User: The target is Coenzyme Q-binding protein COQ10 START domain-containing protein.

Target sequence: MPTIHLTTFIQAPPSRVFDLSRSIDLHRKTMSKYGEEAVGGTRMGLMNLHETVTWKARHLGKNRLLKSKITSLKPPVSFIDEMLEGDFKSFKHEHHFKEVANGTLMIDYLHYEVPYGFLGYAVDRFYLKNYLTALLETRNQGIKAYAETDQWKRVLEGIV

Starting minibinder: MSKKVKKLLEALKEYLEVLPEGKKSKKAKKVLKRIKKILKKMSEEDVEEFLDLGEKMKDDEEFLRLFALYYLLAVFFDNPKFYKVIKKRFGN

Backbone model:
């Protein structure tokens, strides 16, 4: 089962990074080049335990829907979201946040399966893993940029 | 091997050869248009034959890359014969 593992150092407190990472509003802003739109479930604010969001986005030349749910939430240490509906056979994203001397170490584990046997394996091996890695890197750099500047305030101010 | 399956393999190989120039290059767009036409003309039997060949050749890295490209393009073009055959083979 394919797994993507990313580690991002962010010069900001874990609670700020944690909340930015589960912000629907920030996700929309950082993933704008993919046309990300929350079309169902919780469509603004911070995702909480058992909440769902349905994303519509343009990936690999087509508009796609992904419905995900927060299945674990341990502020400010970790959360997990899992696909309920979408183009994967399975999709589970673990988010971990460790306090370090000068900030937060944000750790991502994305576990996923691609359908259709050898075709799915082939697509992942040559195209999808690289595509998903780049997509996650874009997301993480957006979180870093907001967390390390004044921009986090525009996302989190007024949210308790 | 059917004439359409041979044409598809040839076109997929050519597409991989021209991709370093960029997918928006004149050469890449021309080959992509040809692939679209081939996919439209393939019967369900042609698609089944192509997938059978893929199962046989799945341990060959270069061949596996061609099948990955086929999958992406069949999805990109929303090819109905591909979806119909995939549903039969892999079910739901």
């Amino acid at each position: 089962m394919p797994t993507i593992h990313l580690t991002t150092f962010i010069q900001a407190p874990p609670s700020r990074v944690f909340d930015l990472s589960r912000s629907i509003d920030l996700h929309r802003k950082t993933m704008s080049k993919y046309g990300e739109e929350a079309v169902g479930g919780t469509r603004m604010g911070l995702m909480n335990l058992h909440e769902t969001v349905t994303w519509k986005a343009r990936h690999l030349g087509k508009n796609r829907l992904l419905k995900s749910k927060i299945t674990s939430l341990k502020p400010p240490v970790s959360f997990i979201d899992e696909m309920l509906e979408g183009d994967f056979k399975s999709f589970k994203h673990e988010h971990h946040f460790k306090e370090v001397a000068n900030g937060t170490l944000m750790i991502d584990y994305l576990h996923y399966e691609v359908p259709y046997g050898f075709l799915g394996y082939a697509v992942d091996r040559f195209y999808l893993k690289n595509y998903l890695t780049a997509l996650l890197e874009t997301r993480n750099q957006g979180i870093k940029a907001y967390a390390e500047t004044d921009q986090w305030k525009r996302v989190l101010e007024g949210i308790v | 091997m059917s004439k359409k399956v041979k044409k598809l393999l040839e076109a997929l190989k050519e597409y991989l050869e021209v991709l370093p120039e960029g997918k928006k290059s004149k050469k890449a767009k021309k080959v992509l248009k040809r692939i679209k036409k081939i996919l439209k003309k393939m019967s369900e039997e042609d698609v089944e034959e192509f997938l059978d060949l893929g199962e046989k050749m799945k341990d060959d890295e270069e061949f596996l890359r061609l099948f990955a490209l086929y999958y992406l393009l069949a999805v990109f073009f929303d090819n109905p014969k591909f979806y119909k055959v995939i549903k039969k083979r892999f079910g739901n």

All structures and binding outcomes here are computed predictions, not measurements.

What does changing the binder's glycine 54 to tyrosine do?

Model: This mutant is predicted to bind more weakly, so the starting design stays. Gly54, in helix 3, only grazes the target's Phe118. Tyrosine rests against that ring, but binder Glu55 loses it, and binder Leu64 loses the target's Tyr121 and Ala122. The added bulk may displace its neighbors.

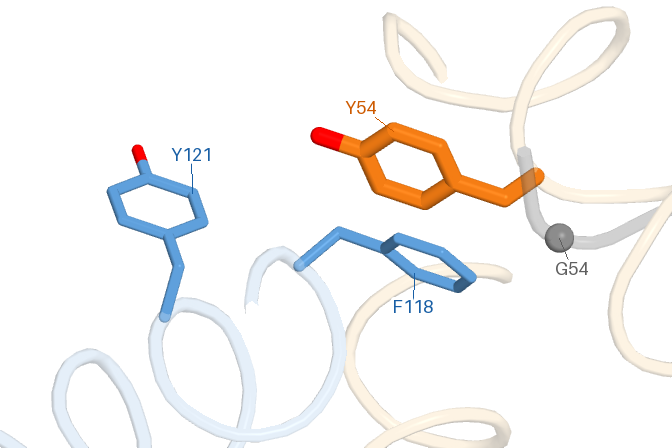
Glycine 54 to tyrosine, with the old side chain gray, the new one orange, and target Phe118 and Tyr121 blue. Each close-up shows one of several predicted models, with close polar atoms joined by dashes; a bond that most other predictions lack is treated as absent in the text.

User: What about tyrosine 71 to leucine with isoleucine 86 to tyrosine?

Model: The pair is far inferior by the score and is dropped. Tyr71, in binder helix 4, lies against the target's Tyr116, Leu119 and Val123, and Ile86, in binder helix 5, also meets Tyr116. The mutant cannot be placed reliably, so its contacts are unknown and neither edit can be singled out.

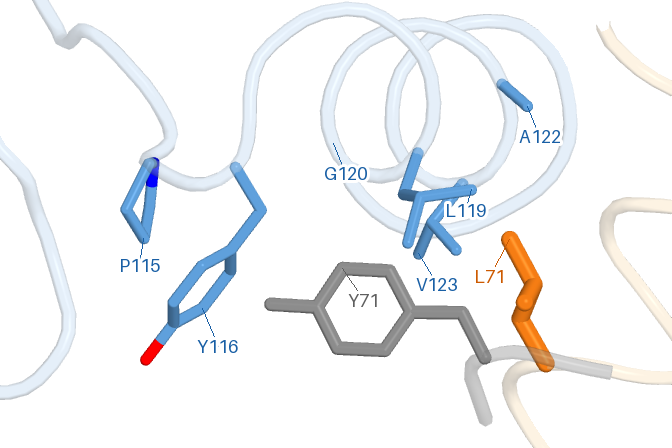
Tyrosine 71 to leucine, near target Tyr116, Leu119 and Val123.

User: And leucine 16 to tyrosine with phenylalanine 76 to lysine?

Model: This mutant is predicted to bind more tightly and becomes the best design so far. Leu16, in binder helix 1, hardly reaches the target's Tyr127, whereas the longer tyrosine hydrogen-bonds to it. In helix 4, lysine gives up most of phenylalanine's contact with target Gly61, and binder Ala68 loses target Val123. The hydrogen bond plausibly helps, though the edits are not tested separately.

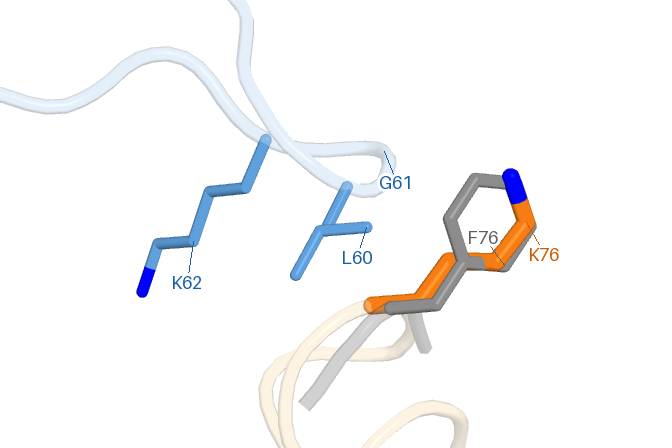
Phenylalanine 76 to lysine, beside target Leu60, Gly61 and Lys62.

User: How does glycine 54 to tyrosine fare on this new background?

Model: It is predicted to destabilize the complex greatly, so glycine stays. Tyrosine again meets the target's Phe118, as binder Leu51 and Phe90 now do, but binder Glu55 and Leu64 lose the same contacts as before. The additions apparently cannot make up for disturbing that packing.

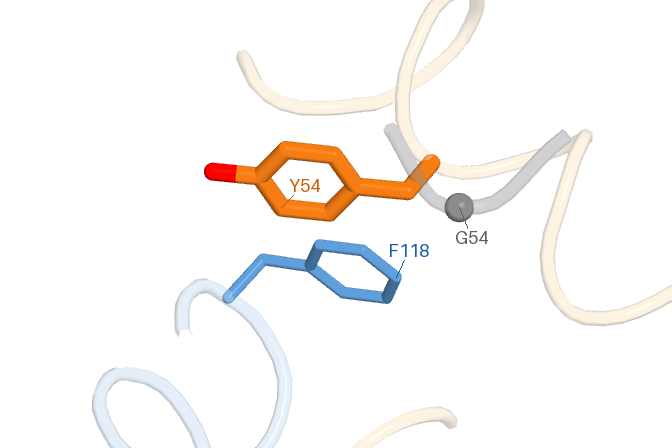
Glycine 54 to tyrosine, beside target Phe118.

User: What happens with leucine 72 to isoleucine?

Model: Predicted binding is about the same, and leucine is kept. This helix 4 residue touches the target's Leu60 and Tyr127, while isoleucine retains only Tyr127, suggesting that the Leu60 contact matters little.

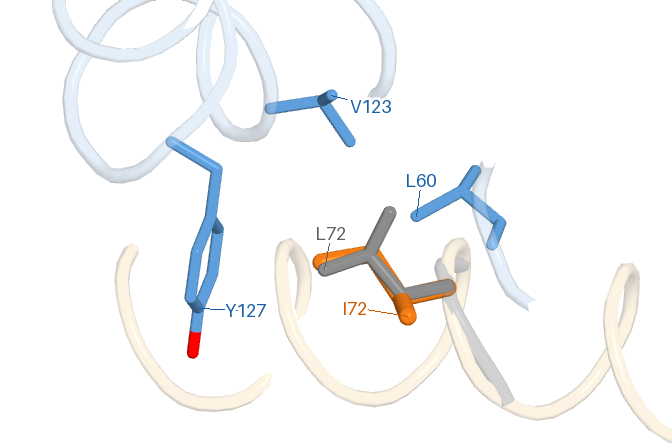
Leucine 72 to isoleucine, with target Leu60, Val123 and Tyr127.

User: Leucine 51 to valine together with alanine 68 to valine?

Model: Binding is predicted to be much weaker, and neither edit is kept. Binder Leu51, in helix 3, touches the target's Leu119, and binder Ala68, in helix 4, nestles among the target's Ala122, Phe126 and Tyr127. The mutant has no dependable bound arrangement. Valine might be too short at 51 or too bulky at 68, and it favors helices less than either original residue.

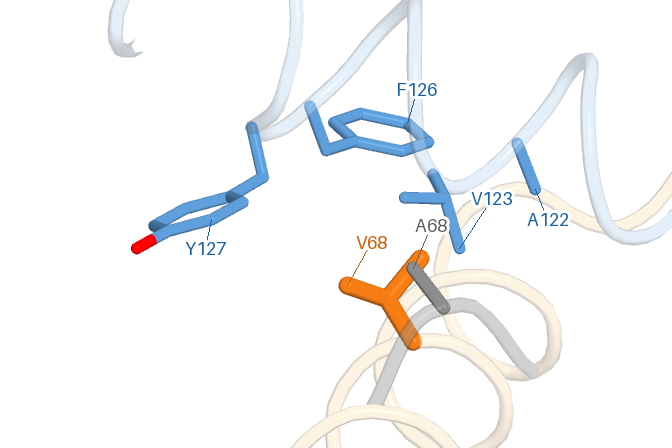
Alanine 68 to valine, among target Ala122, Val123, Phe126 and Tyr127.

User: How about arginine 65 to methionine and phenylalanine 82 to leucine?

Model: By the score this mutant is far inferior, so it is set aside. In helix 4, methionine preserves arginine's contact with the target's Phe126. In helix 5, leucine loses phenylalanine's faint touch on target Leu119. Binder Tyr16 also loses its hydrogen bond, while binder Leu51 and Tyr71 lose target Leu119 and Tyr116 respectively. Such scattered losses hint that one or both original residues help position the binder's helices.

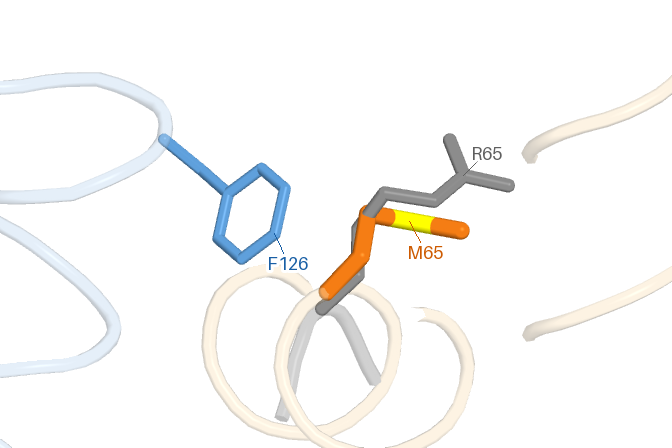
Arginine 65 to methionine, next to target Phe126.

User: What do alanine 68 to phenylalanine and tyrosine 71 to histidine do?

Model: They are predicted to destabilize the complex severely and are discarded. No trustworthy placement emerges to show new contacts. Phenylalanine may overfill alanine's snug site, and the smaller, more polar histidine may suit the target's Leu119 and Val123 less well than tyrosine.

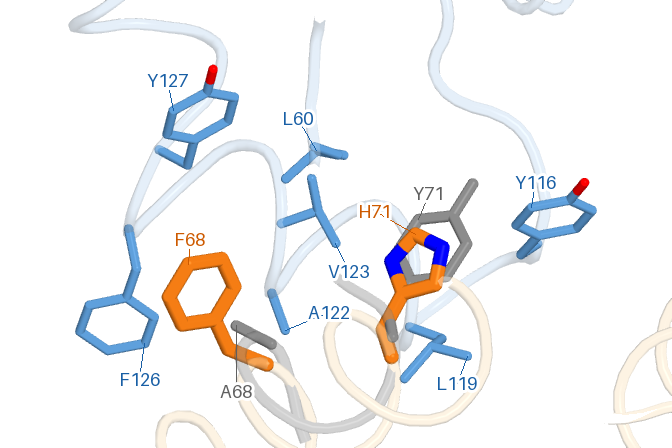
Alanine 68 to phenylalanine and tyrosine 71 to histidine, with target Tyr116, Leu119, Val123, Phe126 and Tyr127.

User: And glutamate 55 to arginine with arginine 65 to glutamine?

Model: This mutant is predicted to bind far more weakly, leaving the best design so far unchanged. Glu55, in binder helix 3, lies against the target's Phe118, which arginine only brushes. Glutamine still meets target Phe126, and binder Ala68 regains target Val123. Looser packing on Phe118 may contribute, but the contacts do not explain so large a drop.

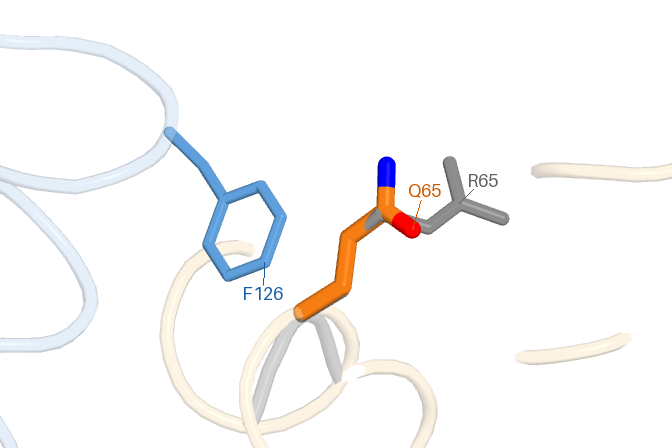
Arginine 65 to glutamine, next to target Phe126.

User: What about isoleucine 86 to valine?

Model: It is superior by the score and joins the best design so far. Valine keeps isoleucine's contact with the target's Tyr116. Elsewhere, binder Tyr16, Ala68 and Tyr71 gain packing against target Tyr127, Val123 and Val114 respectively. Trimming the side chain may let the binder settle closer.

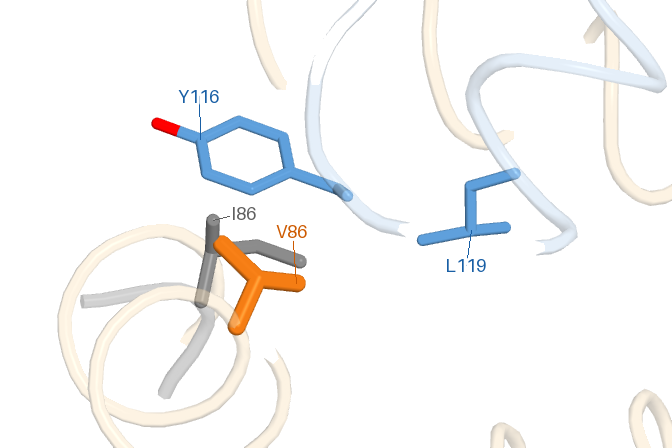
Isoleucine 86 to valine, near target Tyr116 and Leu119.

User: What comes of phenylalanine 67 to arginine with lysine 76 to arginine?

Model: The mutant is predicted to bind much more weakly and is dropped. In binder helix 4, Phe67 rests against target Phe118 and Leu119, while Lys76 hydrogen-bonds to the backbone of target Gly61, near the target's positive Arg58. The mutant's placement is too uncertain to give contacts. A charge on that nonpolar patch is probably costly, though the edit at 76 may also contribute.

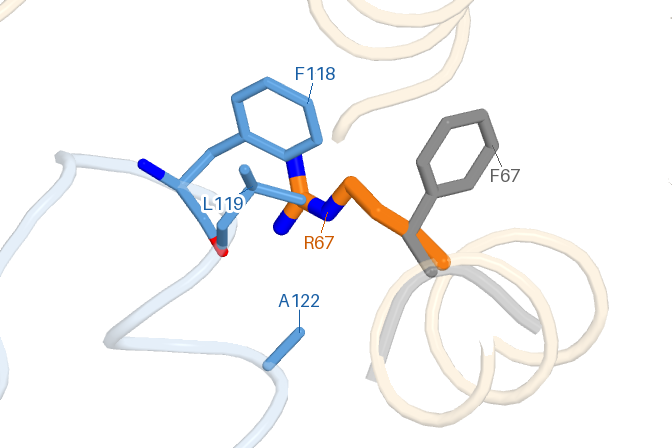
Phenylalanine 67 to arginine, overlaid on the earlier design's pose, with target Phe118, Leu119 and Ala122.

User: Glutamate 61 to glutamine plus valine 75 to glutamate?

Model: Together they are predicted to stabilize the complex, and both helix 4 edits are carried forward. Glutamine trades a salt bridge with the target's Arg125 for a hydrogen bond and adds contact with target Phe126. Position 75 exchanges a backbone hydrogen bond to target Lys62 for a salt bridge with target Arg64, despite the target's negative Asp87 nearby. Binder Lys76 loses its hydrogen bond to the backbone of target Gly61. Either edit could account for the gain.

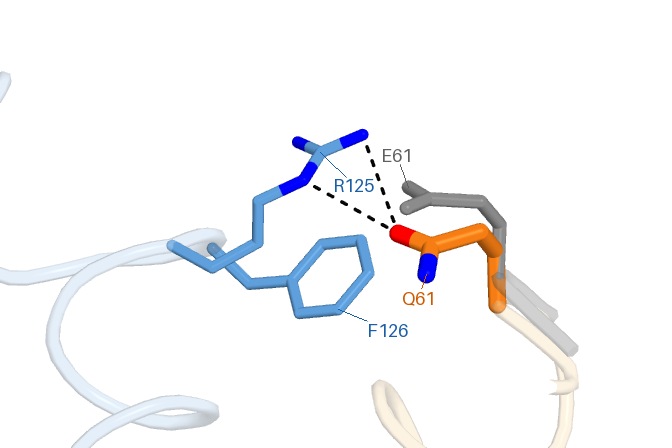
Glutamate 61 to glutamine, beside target Arg125 and Phe126.

User: How about leucine 64 to tyrosine and tyrosine 83 to glutamate?

Model: This pair is inferior by the score and is not kept. In binder helix 4, Tyr64 swaps leucine's contact with target Tyr121 for Phe118 and hydrogen-bonds to the target backbone. In helix 5, glutamate loses tyrosine's hydrogen bond to target Lys62. Binder Lys58 and Gln61 also lose target Phe118 and Phe126 respectively, and these losses may outweigh the gains.

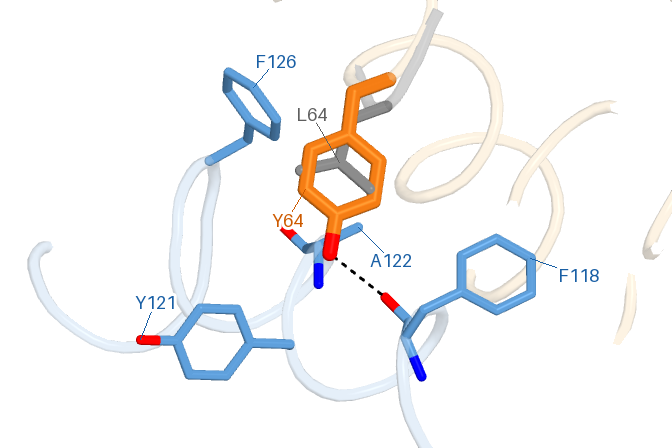
Leucine 64 to tyrosine, among target Phe118, Tyr121, Ala122 and Phe126.

User: And glycine 54 to valine with glutamate 75 to aspartate?

Model: They are predicted to destabilize the complex greatly and are discarded. Aspartate forms salt bridges with target Lys62 and Arg64, while valine only skims target Phe118 and Leu119. Binder Gln61, Phe67 and Leu72 lose target Phe126, Phe118 and Leu60 respectively. Bulk at 54 may again disturb the packing, or the shorter aspartate may pull the binder askew.

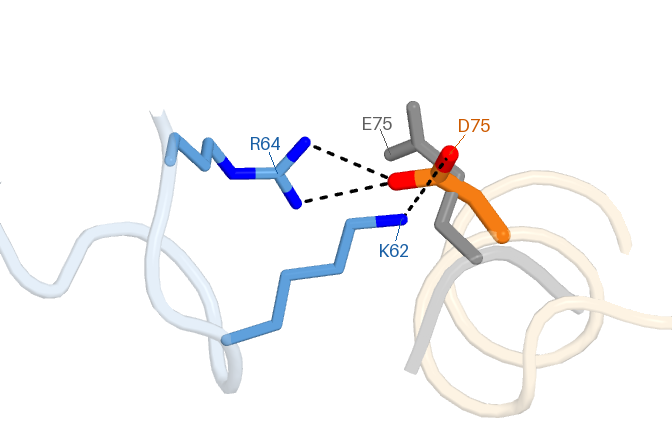
Glutamate 75 to aspartate, near target Lys62 and Arg64.

User: What about glutamine 61 to glutamate with tyrosine 71 to valine?

Model: Binding is predicted to be far weaker, so neither edit stays. Glutamate restores the salt bridge with target Arg125 and still touches target Phe126. Valine keeps target Leu119 and Val123 but loses Val114, Tyr116 and Gly120, and the binder shifts, shedding contacts elsewhere. Losing tyrosine's broad ring is a plausible cause, though it is not isolated.

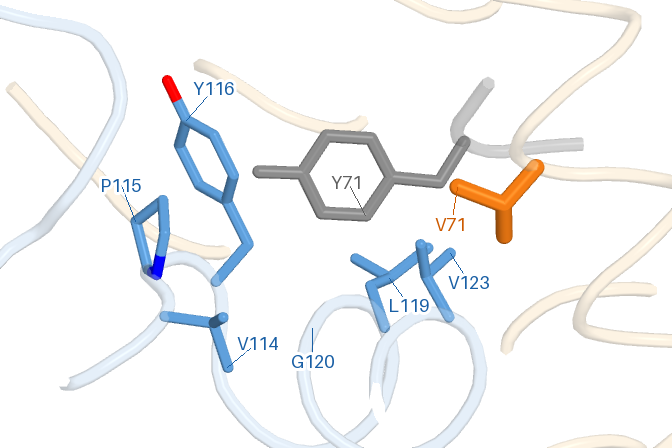
Tyrosine 71 to valine, with target Val114, Tyr116, Leu119 and Val123.

User: Which design is best overall, and what does this target want?

Model: The best design carries Tyr16, Gln61, Glu75, Lys76 and Val86. It is predicted to bind far more tightly than the start, with a confidently modelled interface.

Final sequence: MSKKVKKLLEALKEYYEVLPEGKKSKKAKKVLKRIKKILKKMSEEDVEEFLDLGEKMKDDQEFLRLFALYYLLAEKFDNPKFYKVVKKRFGN

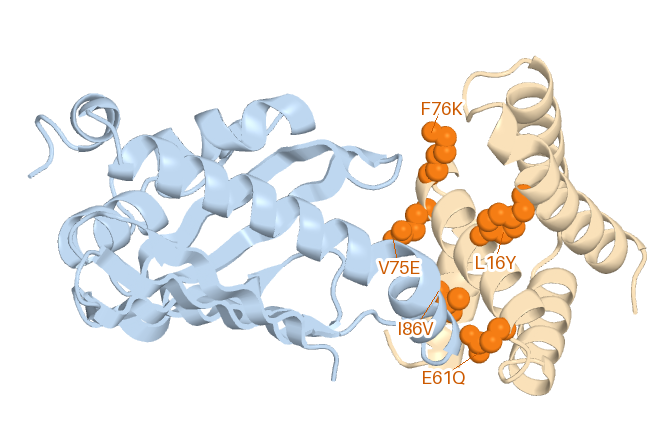
The final complex, with the target pale blue, the binder pale orange and the changed side chains as orange spheres.

The predictions favor covering the target's largely nonpolar stretch from Tyr116 to Tyr127 with binder helix 4: leucine at 64, aromatic rings at 67 and 71, small alanine at 68, and leucine or isoleucine at 72. Around these they favor hydrogen bonds from binder Tyr16, Gln61 and Tyr83, glutamate at 75 facing target Arg64, compact valine at 86, and keeping binder Leu51, Glu55, Arg65 and Phe82. They disfavor bulk at 54 and, judging only from paired edits, larger residues at 68, smaller ones at 71 and a charge at 67.